Engineer: The surface this binder covers is an exposed strand and the neighbouring helix face of a DUF1795 domain-containing protein from Pseudomonadota. The binder is an 86-residue minibinder.

Target: MRKLLASLLSVFSIGAYAATEIKAPVFSLKLNGDWVAEKSDPDQFSYYSKAIDVGLTTSFVRMNAKPSDTERIANKLKEFRLAGENRAASEFNLRMTIADPIVVPFSKGHQVAYFGHDDHGRQFRYVGLVFPDKTINVYAESKTRSQGELEKIFNDLLKGLSFQ

Starting binder: MRRLGVFTSRDGNEYSAYLKKAERRGDRVKIEVLLVDPDGIEFIVRADVPADVSEEELKEGLLEAVRRFARNGYMSDFSPEFKLRR

Folding the sequences together gives this model.
Amino acid sequence: MRKLLASLLSVFSIGAYAATEIKAPVFSLKLNGDWVAEKSDPDQFSYYSKAIDVGLTTSFVRMNAKPSDTERIANKLKEFRLAGENRAASEFNLRMTIADPIVVPFSKGHQVAYFGHDDHGRQFRYVGLVFPDKTINVYAESKTRSQGELEKIFNDLLKGLSFQ
Amino acid sequence: MRRLGVFTSRDGNEYSAYLKKAERRGDRVKIEVLLVDPDGIEFIVRADVPADVSEEELKEGLLEAVRRFARNGYMSDFSPEFKLRR
């Protein structure tokens, strides 16, 4: 009886998946859900989840910098991100609101973070992780998720991020 | 290192590019290019290509990869048009 009950209990294991994994040379990102690849370059990966209506773009660059440089590089990344967002908004005739980007340390370097929206109801959220040897960009957007919803989704996505 | 030239991003950031490594390994060529921005930040572009492409094809592919990097730099190419299509 005990041996049979133990066997039956092992059958009650519950697994959740359909996992998609972005495998890049300097990072990986495990995605849970209905994520479908849209376009990829060697250094940029774009995915979309219809179930939650979120677009995800990740990218990286390789660098040869010192640990003492990561804050300076993150501040420069912040400036280039803002310029690029504004250029894209102008190119597509959008009005965008971007909250002031911040630069904060983390255990392995410095990160750039911001969020915003446009006048077409699109919310977006960005983090750039600056290491001495690489920068990793993670960007999420949605036309139907609120800022709070996208923030939660984005933070959950980052839990699947691994570095090399 | 050989200097390959100066490449300019869409935002006007100039990268000095240098061929750091080009090594034939059997049927492959391993390529490494160093790009240096105006602040002295060093970036690395790597490629691994079949050795049987012509030298001209190799040069064209290398220059296109360097131009793409220089155009985007730190920047991801996050086009709002792409995002709006969702």

Analyst: All structures and outcomes here come from a structural model, so they are plausible predictions that remain unmeasured.

Engineer: The binder's Asp77 grazes target Gln44, and its Phe78 grazes target Ala88 and Tyr139. How do alanine in place of Asp77 and tryptophan in place of Phe78 alter recognition?

Analyst: Predicted recognition is essentially unchanged, so the start remains the running best. Both replacements only brush the target, probably burying little surface.

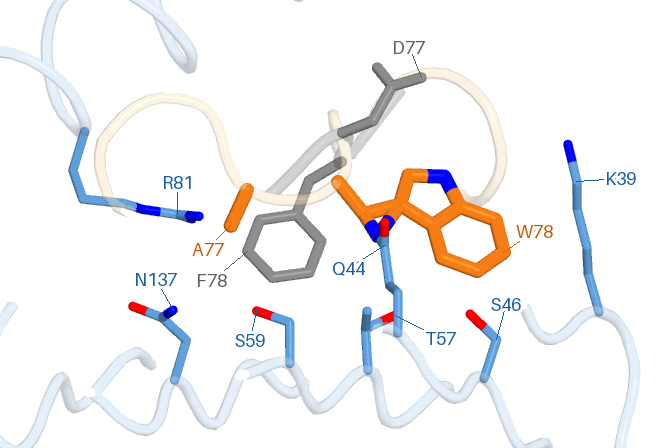
Alanine at 77 and tryptophan at 78 near target Gln44, Ser59 and Arg81, with old side chains gray, new ones orange and target residues blue. Here and below, any dashes link polar atoms that lie close in one sampled model; the discussion ignores those that don't recur across predictions.

Engineer: Does a mutant with tyrosine in place of Arg46 and glutamate in place of Arg68 outperform the running best? Arg46 lies against target Arg62, and Arg68 skims target Asp41 and Pro42.

Analyst: No, it is predicted to underperform badly, with no reliable placement. Glutamate may be repelled by the target's acidic loop, though neither mutation is isolated.

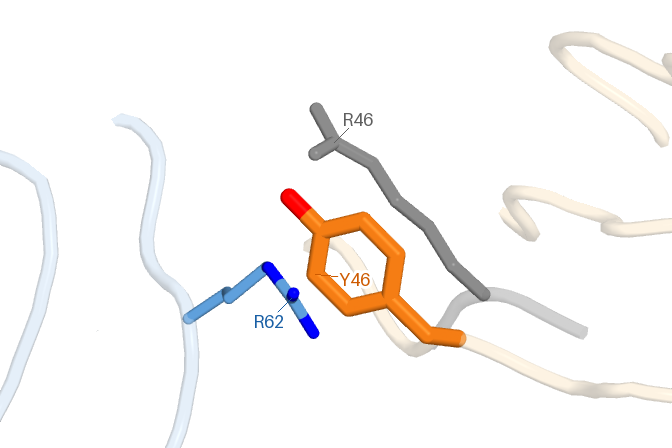
Tyrosine at 46, overlaid on the earlier pose beside target Arg62.

Engineer: Can isoleucine in place of Leu63, phenylalanine in place of Tyr74 and aspartate in place of Met75 out-bind the running best? Leu63 has no steady contact, Tyr74 meets target Lys76, Leu77 and Phe80, and Met75 brushes that helix.

Analyst: Yes, in the prediction, and all three carry forward. The binder shifts, and its Phe74 nestles among target Val61, Ile73, Leu77, Phe80 and Thr135. Losing the hydroxyl plausibly suits this greasy patch, but the credit belongs to the set.

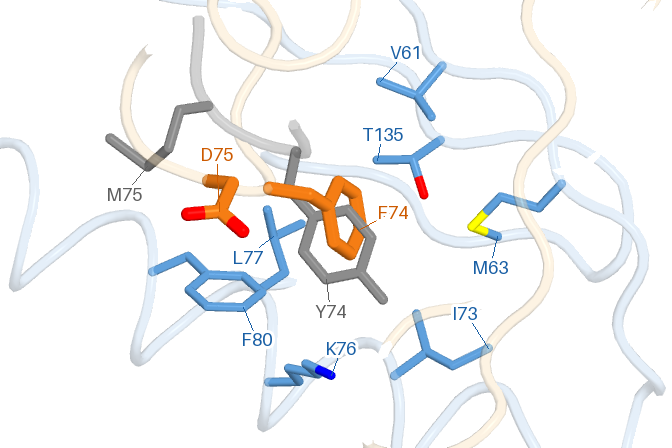
Phenylalanine at 74 and aspartate at 75, with target Val61, Ile73, Leu77 and Phe80.

Engineer: Characterise alanine in place of Glu42, which hydrogen-bonds to target Asn64, with tyrosine in place of Phe74 in that patch.

Analyst: Very unfavourable: modelled binding suffers, and no dependable pose emerges. The starting binder tolerates Tyr74, so suspicion falls on losing the glutamate side chain.

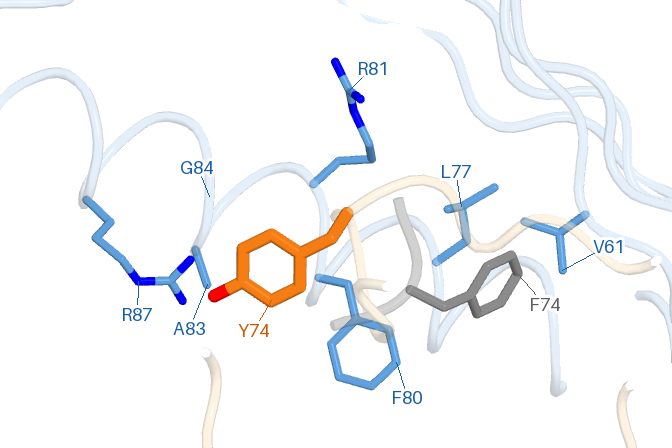
Tyrosine at 74, overlaid on the earlier pose near target Val61, Leu77 and Phe80.

Engineer: Is a mutant with proline in place of Asp11 and methionine in place of Arg68 stronger? Asp11 grazes target Arg87, while Arg68 now rests on target Asp41 and Pro42 and pairs with Asp43.

Analyst: No, it is predicted to be weaker. The pose shifts, proline makes no lasting contact, and methionine keeps only target Pro42. The lost salt bridge is a likely cost.

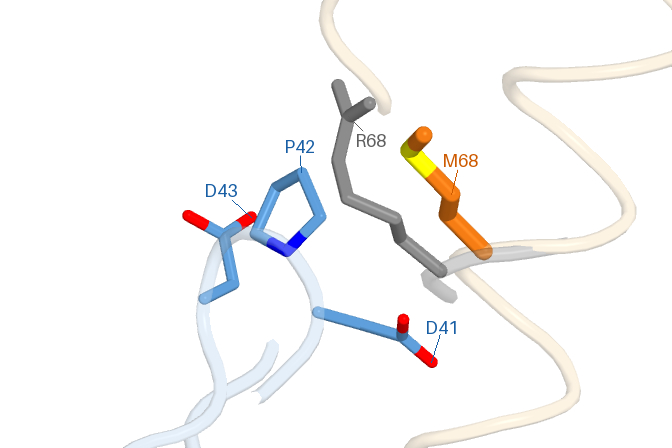
Methionine at 68 beside target Asp41, Pro42 and Asp43.

Engineer: How does recognition change with lysine in place of Arg46, against target Arg62, and tryptophan in place of Phe69, against target Val61?

Analyst: Predicted recognition worsens sharply, leaving the placement uncertain. Lysine preserves the charge, so tryptophan's bulk may be the trouble.

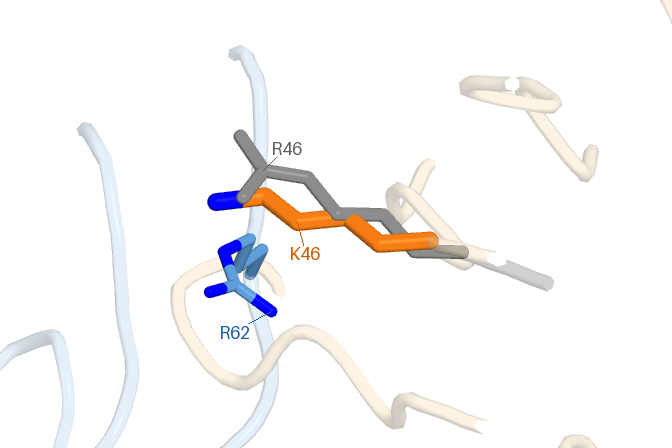
Lysine at 46, overlaid on the earlier pose beside target Arg62.

Engineer: Take tryptophan in place of Phe43, serine in place of Ile44 and asparagine in place of Arg71. On the target, Phe43 covers Val61 and Met63, Ile44 pairs backbones with Arg62, and Arg71 salt-bridges Asp41. Does this outperform the running best?

Analyst: No, it is expected to underperform severely and has no convincing pose. Altering adjacent strand residues may disturb the pairing just as a salt bridge disappears.

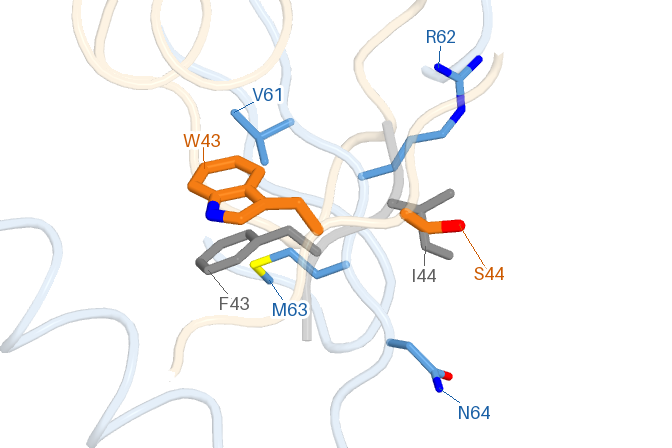
Tryptophan at 43 and serine at 44, overlaid on the earlier pose along target Val61 to Asn64.

Engineer: Can histidine in place of Asp37, glutamine in place of Arg46 and tyrosine in place of Asp75 out-bind the running best? The originals respectively salt-bridge target Lys76, lean on Arg62 and skim Phe80.

Analyst: No, it falls short in the model and docks differently. Glutamine hydrogen-bonds to target Arg62 and tyrosine reaches Leu77 and Phe80, but these gains may not repay the rearrangement and lost salt bridge.

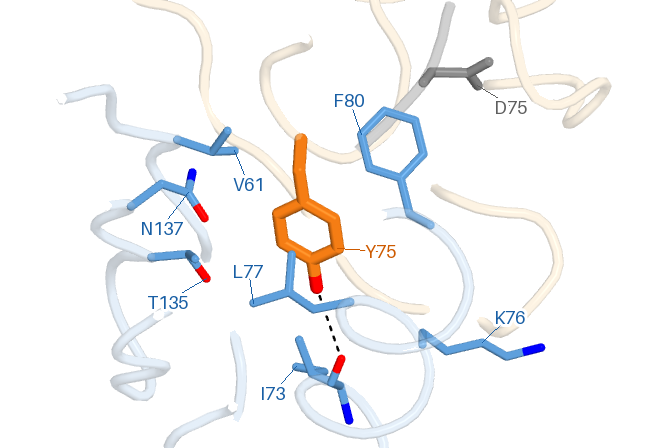
Tyrosine at 75 near target Leu77 and Phe80, with the old binder overlaid on the new pose.

Engineer: Characterise aspartate in place of Arg46, beside target Arg62, with valine in place of Phe74, in the hydrophobic patch.

Analyst: Neutral: computed binding is about the same, and neither is kept. Aspartate turns a like-charge encounter into a salt bridge, and other bridges appear, while valine reaches only target Val61. Better charge pairing may offset poorer packing.

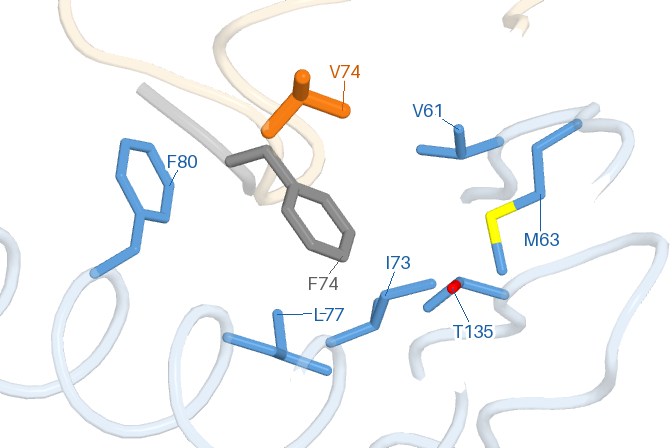
Valine at 74, with target Val61, Ile73, Leu77 and Phe80.

Engineer: Is the binder stronger with asparagine in place of Asp11, which brushes target Arg87, and alanine in place of Phe43, which covers target Val61 and Met63?

Analyst: No, it is predicted to be far weaker. In a shifted pose, asparagine retains the light touch, but alanine scarcely reaches the target strand. Losing the ring probably leaves a gap.

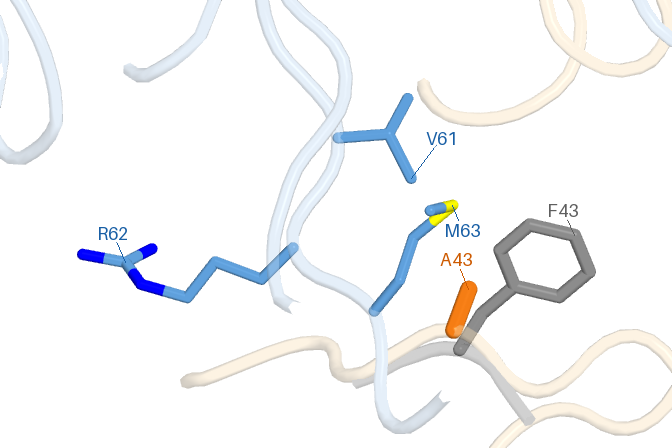
Alanine at 43 facing target Val61, Arg62 and Met63.

Engineer: How is recognition altered by glutamine in place of that same Phe43 and tyrosine in place of Gly73, which grazes target Leu77 and Phe80?

Analyst: Modelled recognition worsens greatly. Tyrosine settles against target Val61, Leu77 and Phe80, but the binder shifts, its Phe74 loses some packing, and glutamine hardly engages. Position 43 again seems to need its hydrophobic ring.

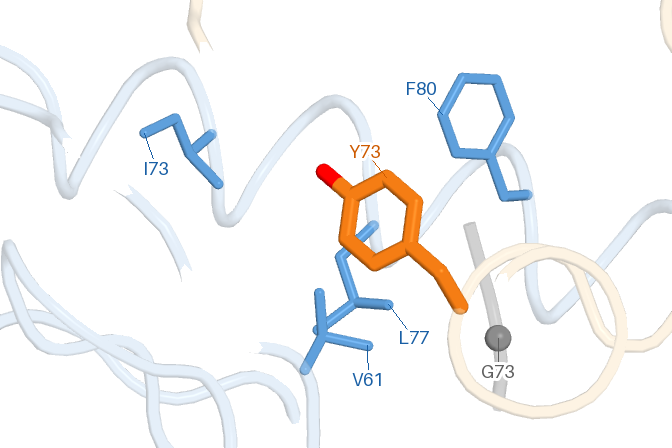
Tyrosine at 73 among target Val61, Ile73, Leu77 and Phe80.

Engineer: Does phenylalanine in place of Gly73, with alanine in place of Ser79 and lysine in place of Pro80, outperform the running best? Of the originals, only glycine touches the target, faintly.

Analyst: Yes, it is predicted to, and all three stay. Binder Phe73 covers target Val61, Ile73, Leu77 and Phe80, taking over some of binder Phe74's contacts as the pose shifts. The other replacements make no steady contact, so filling this patch while retaining binder Phe43 is the likeliest explanation.

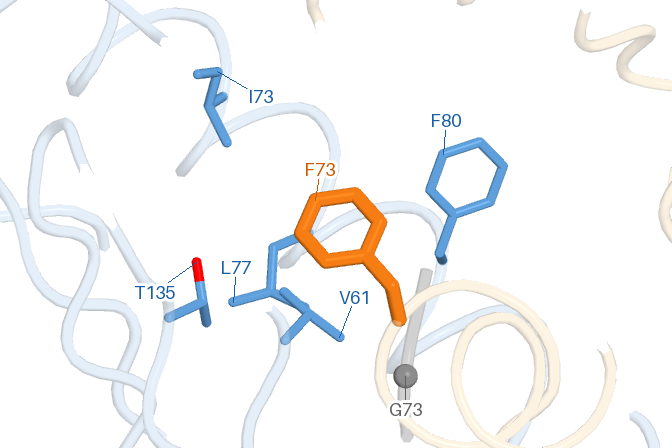
Phenylalanine at 73 among target Val61, Ile73, Leu77 and Phe80.

Engineer: Consider leucine in place of Arg71 and tyrosine in place of both Phe78 and Phe82. Arg71 engages target Asp41 and Gln44; the rings skim target Tyr139, Glu141 and Lys143. Can this out-bind the running best?

Analyst: No, it is expected to fall short. The binder shifts, its Tyr78 hydrogen-bonds to target Asp118, and both tyrosines pack around target Leu94. Losing the arginine's salt bridge may outweigh those additions.

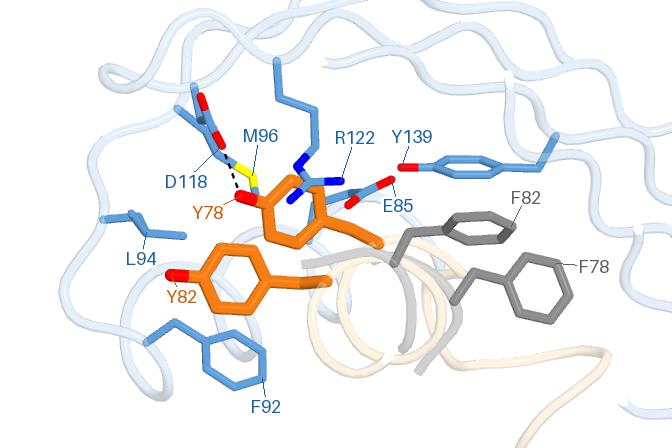
Tyrosines at 78 and 82 near target Phe92, Leu94 and Asp118.

Engineer: Characterise glutamine in place of Arg71 and leucine in place of Phe82, starting from those same contacts.

Analyst: Unfavourable: predicted binding suffers. Leucine finds target Phe92, but glutamine holds nothing steadily. This again suggests that the bridge to target Asp41 matters, though position 82 changes both times.

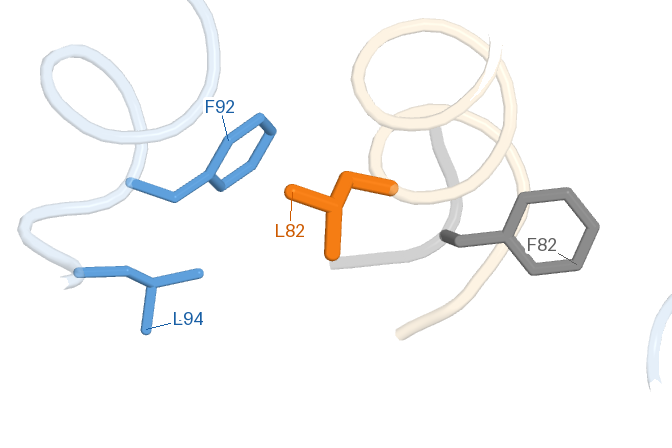
Leucine at 82 near target Phe92 and Leu94, with the old binder overlaid on the new pose.

Engineer: Is a mutant with leucine in place of both Lys80 and Lys83, plus threonine in place of Arg85, stronger? Only Arg85 has a steady partner, target Glu38.

Analyst: No, it is roughly equivalent in the model and is not kept. The pose shifts and none of the replacements holds the target, suggesting that this salt bridge is dispensable.

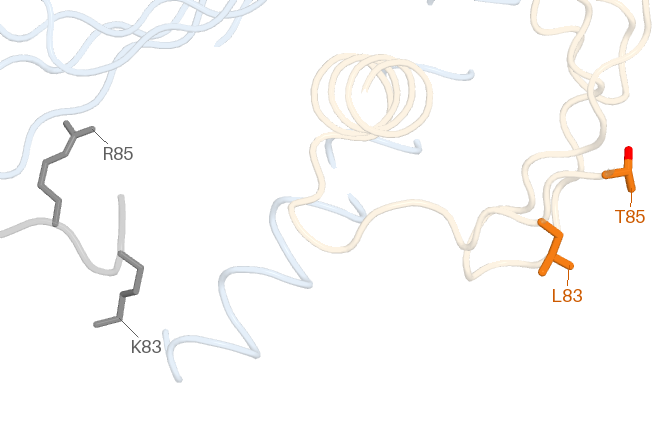
Leucine at 83 and threonine at 85, with the old binder overlaid on the new pose.

Engineer: How do lysine in place of Ser76 and tyrosine in place of Phe78 alter recognition? Serine brushes target Arg81 and Gly84, and phenylalanine brushes target Tyr139.

Analyst: Predicted recognition improves, and both carry forward. In a shifted pose, binder Tyr78 meets target Phe80 and binder Asp75 pairs with target Arg87, though some earlier contacts go. The lysine has no steady partner, so the pair may work by reseating the binder on the helix.

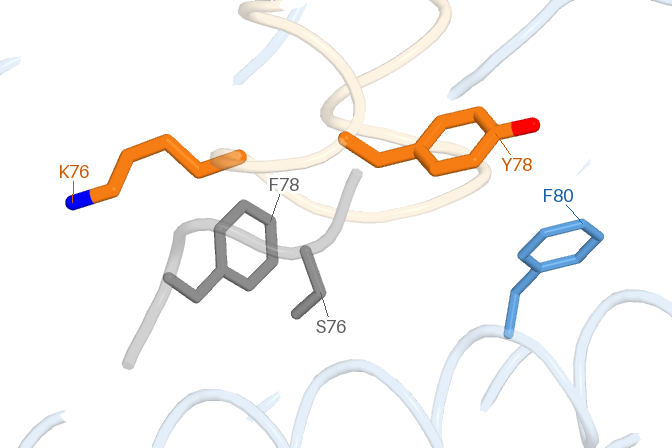
Lysine at 76 and tyrosine at 78 with target Phe80, the old binder overlaid on the new pose.

Engineer: Does leucine in place of Phe43, with tryptophan in place of Phe74 and tyrosine in place of Asp77, outperform the running best? The originals rest on target Met63, Phe80 and Arg87 respectively, with the aspartate also near target Glu91.

Analyst: No, it is predicted to underperform heavily. Reshaping two packing residues may spoil the fit, but without a trustworthy pose, contacts cannot explain it.

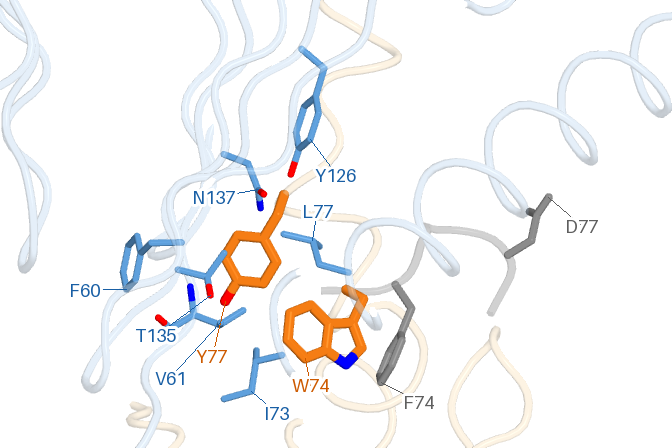
Tryptophan at 74 and tyrosine at 77, overlaid on the earlier pose with target Val61, Ile73 and Leu77.

Engineer: Which design is best overall?

Analyst: The one carrying Ile63, Phe73, Phe74, Asp75, Lys76, Tyr78, Ala79 and Lys80. It is predicted to bind far better than the start, with a confidently modelled interface.

Final binder: MRRLGVFTSRDGNEYSAYLKKAERRGDRVKIEVLLVDPDGIEFIVRADVPADVSEEELKEGLIEAVRRFARNFFDKDYAKEFKLRR

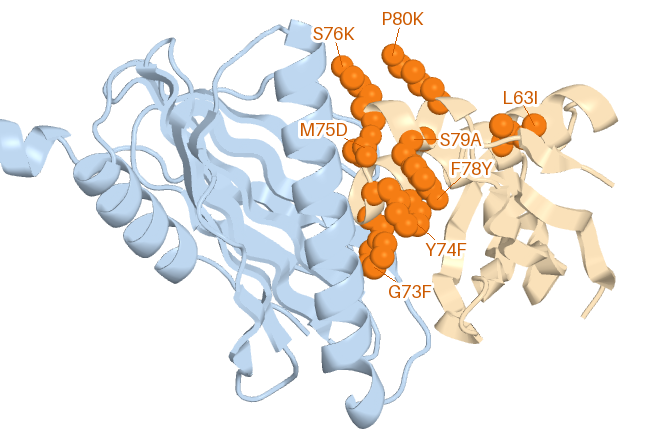
The final complex, with the target pale blue, the binder pale orange and side chains that differ from the start as orange spheres.

Engineer: What does this target want from a binder?

Analyst: The predictions favour a binder strand whose Glu42 and Ile44 pair backbones with target Asn64 and Arg62, supported by hydrophobic Ile41 and Phe43. They favour phenylalanines at binder positions 69, 73 and 74 and tyrosine at 78, covering target Val61, Ile73, Leu77 and Phe80. Around that core, they favour complementary charges: binder Arg68 and Arg71 against target Asp43 and Asp41, and binder Asp39 and Asp75 against target Lys76 and Arg87.

Since the mutations come in groups, single-position lessons are inferences. Still, the predictions argue against replacing binder Phe43, removing the arginines facing the acidic loop, or putting tryptophan in the core, even when a mutant offers new contacts elsewhere.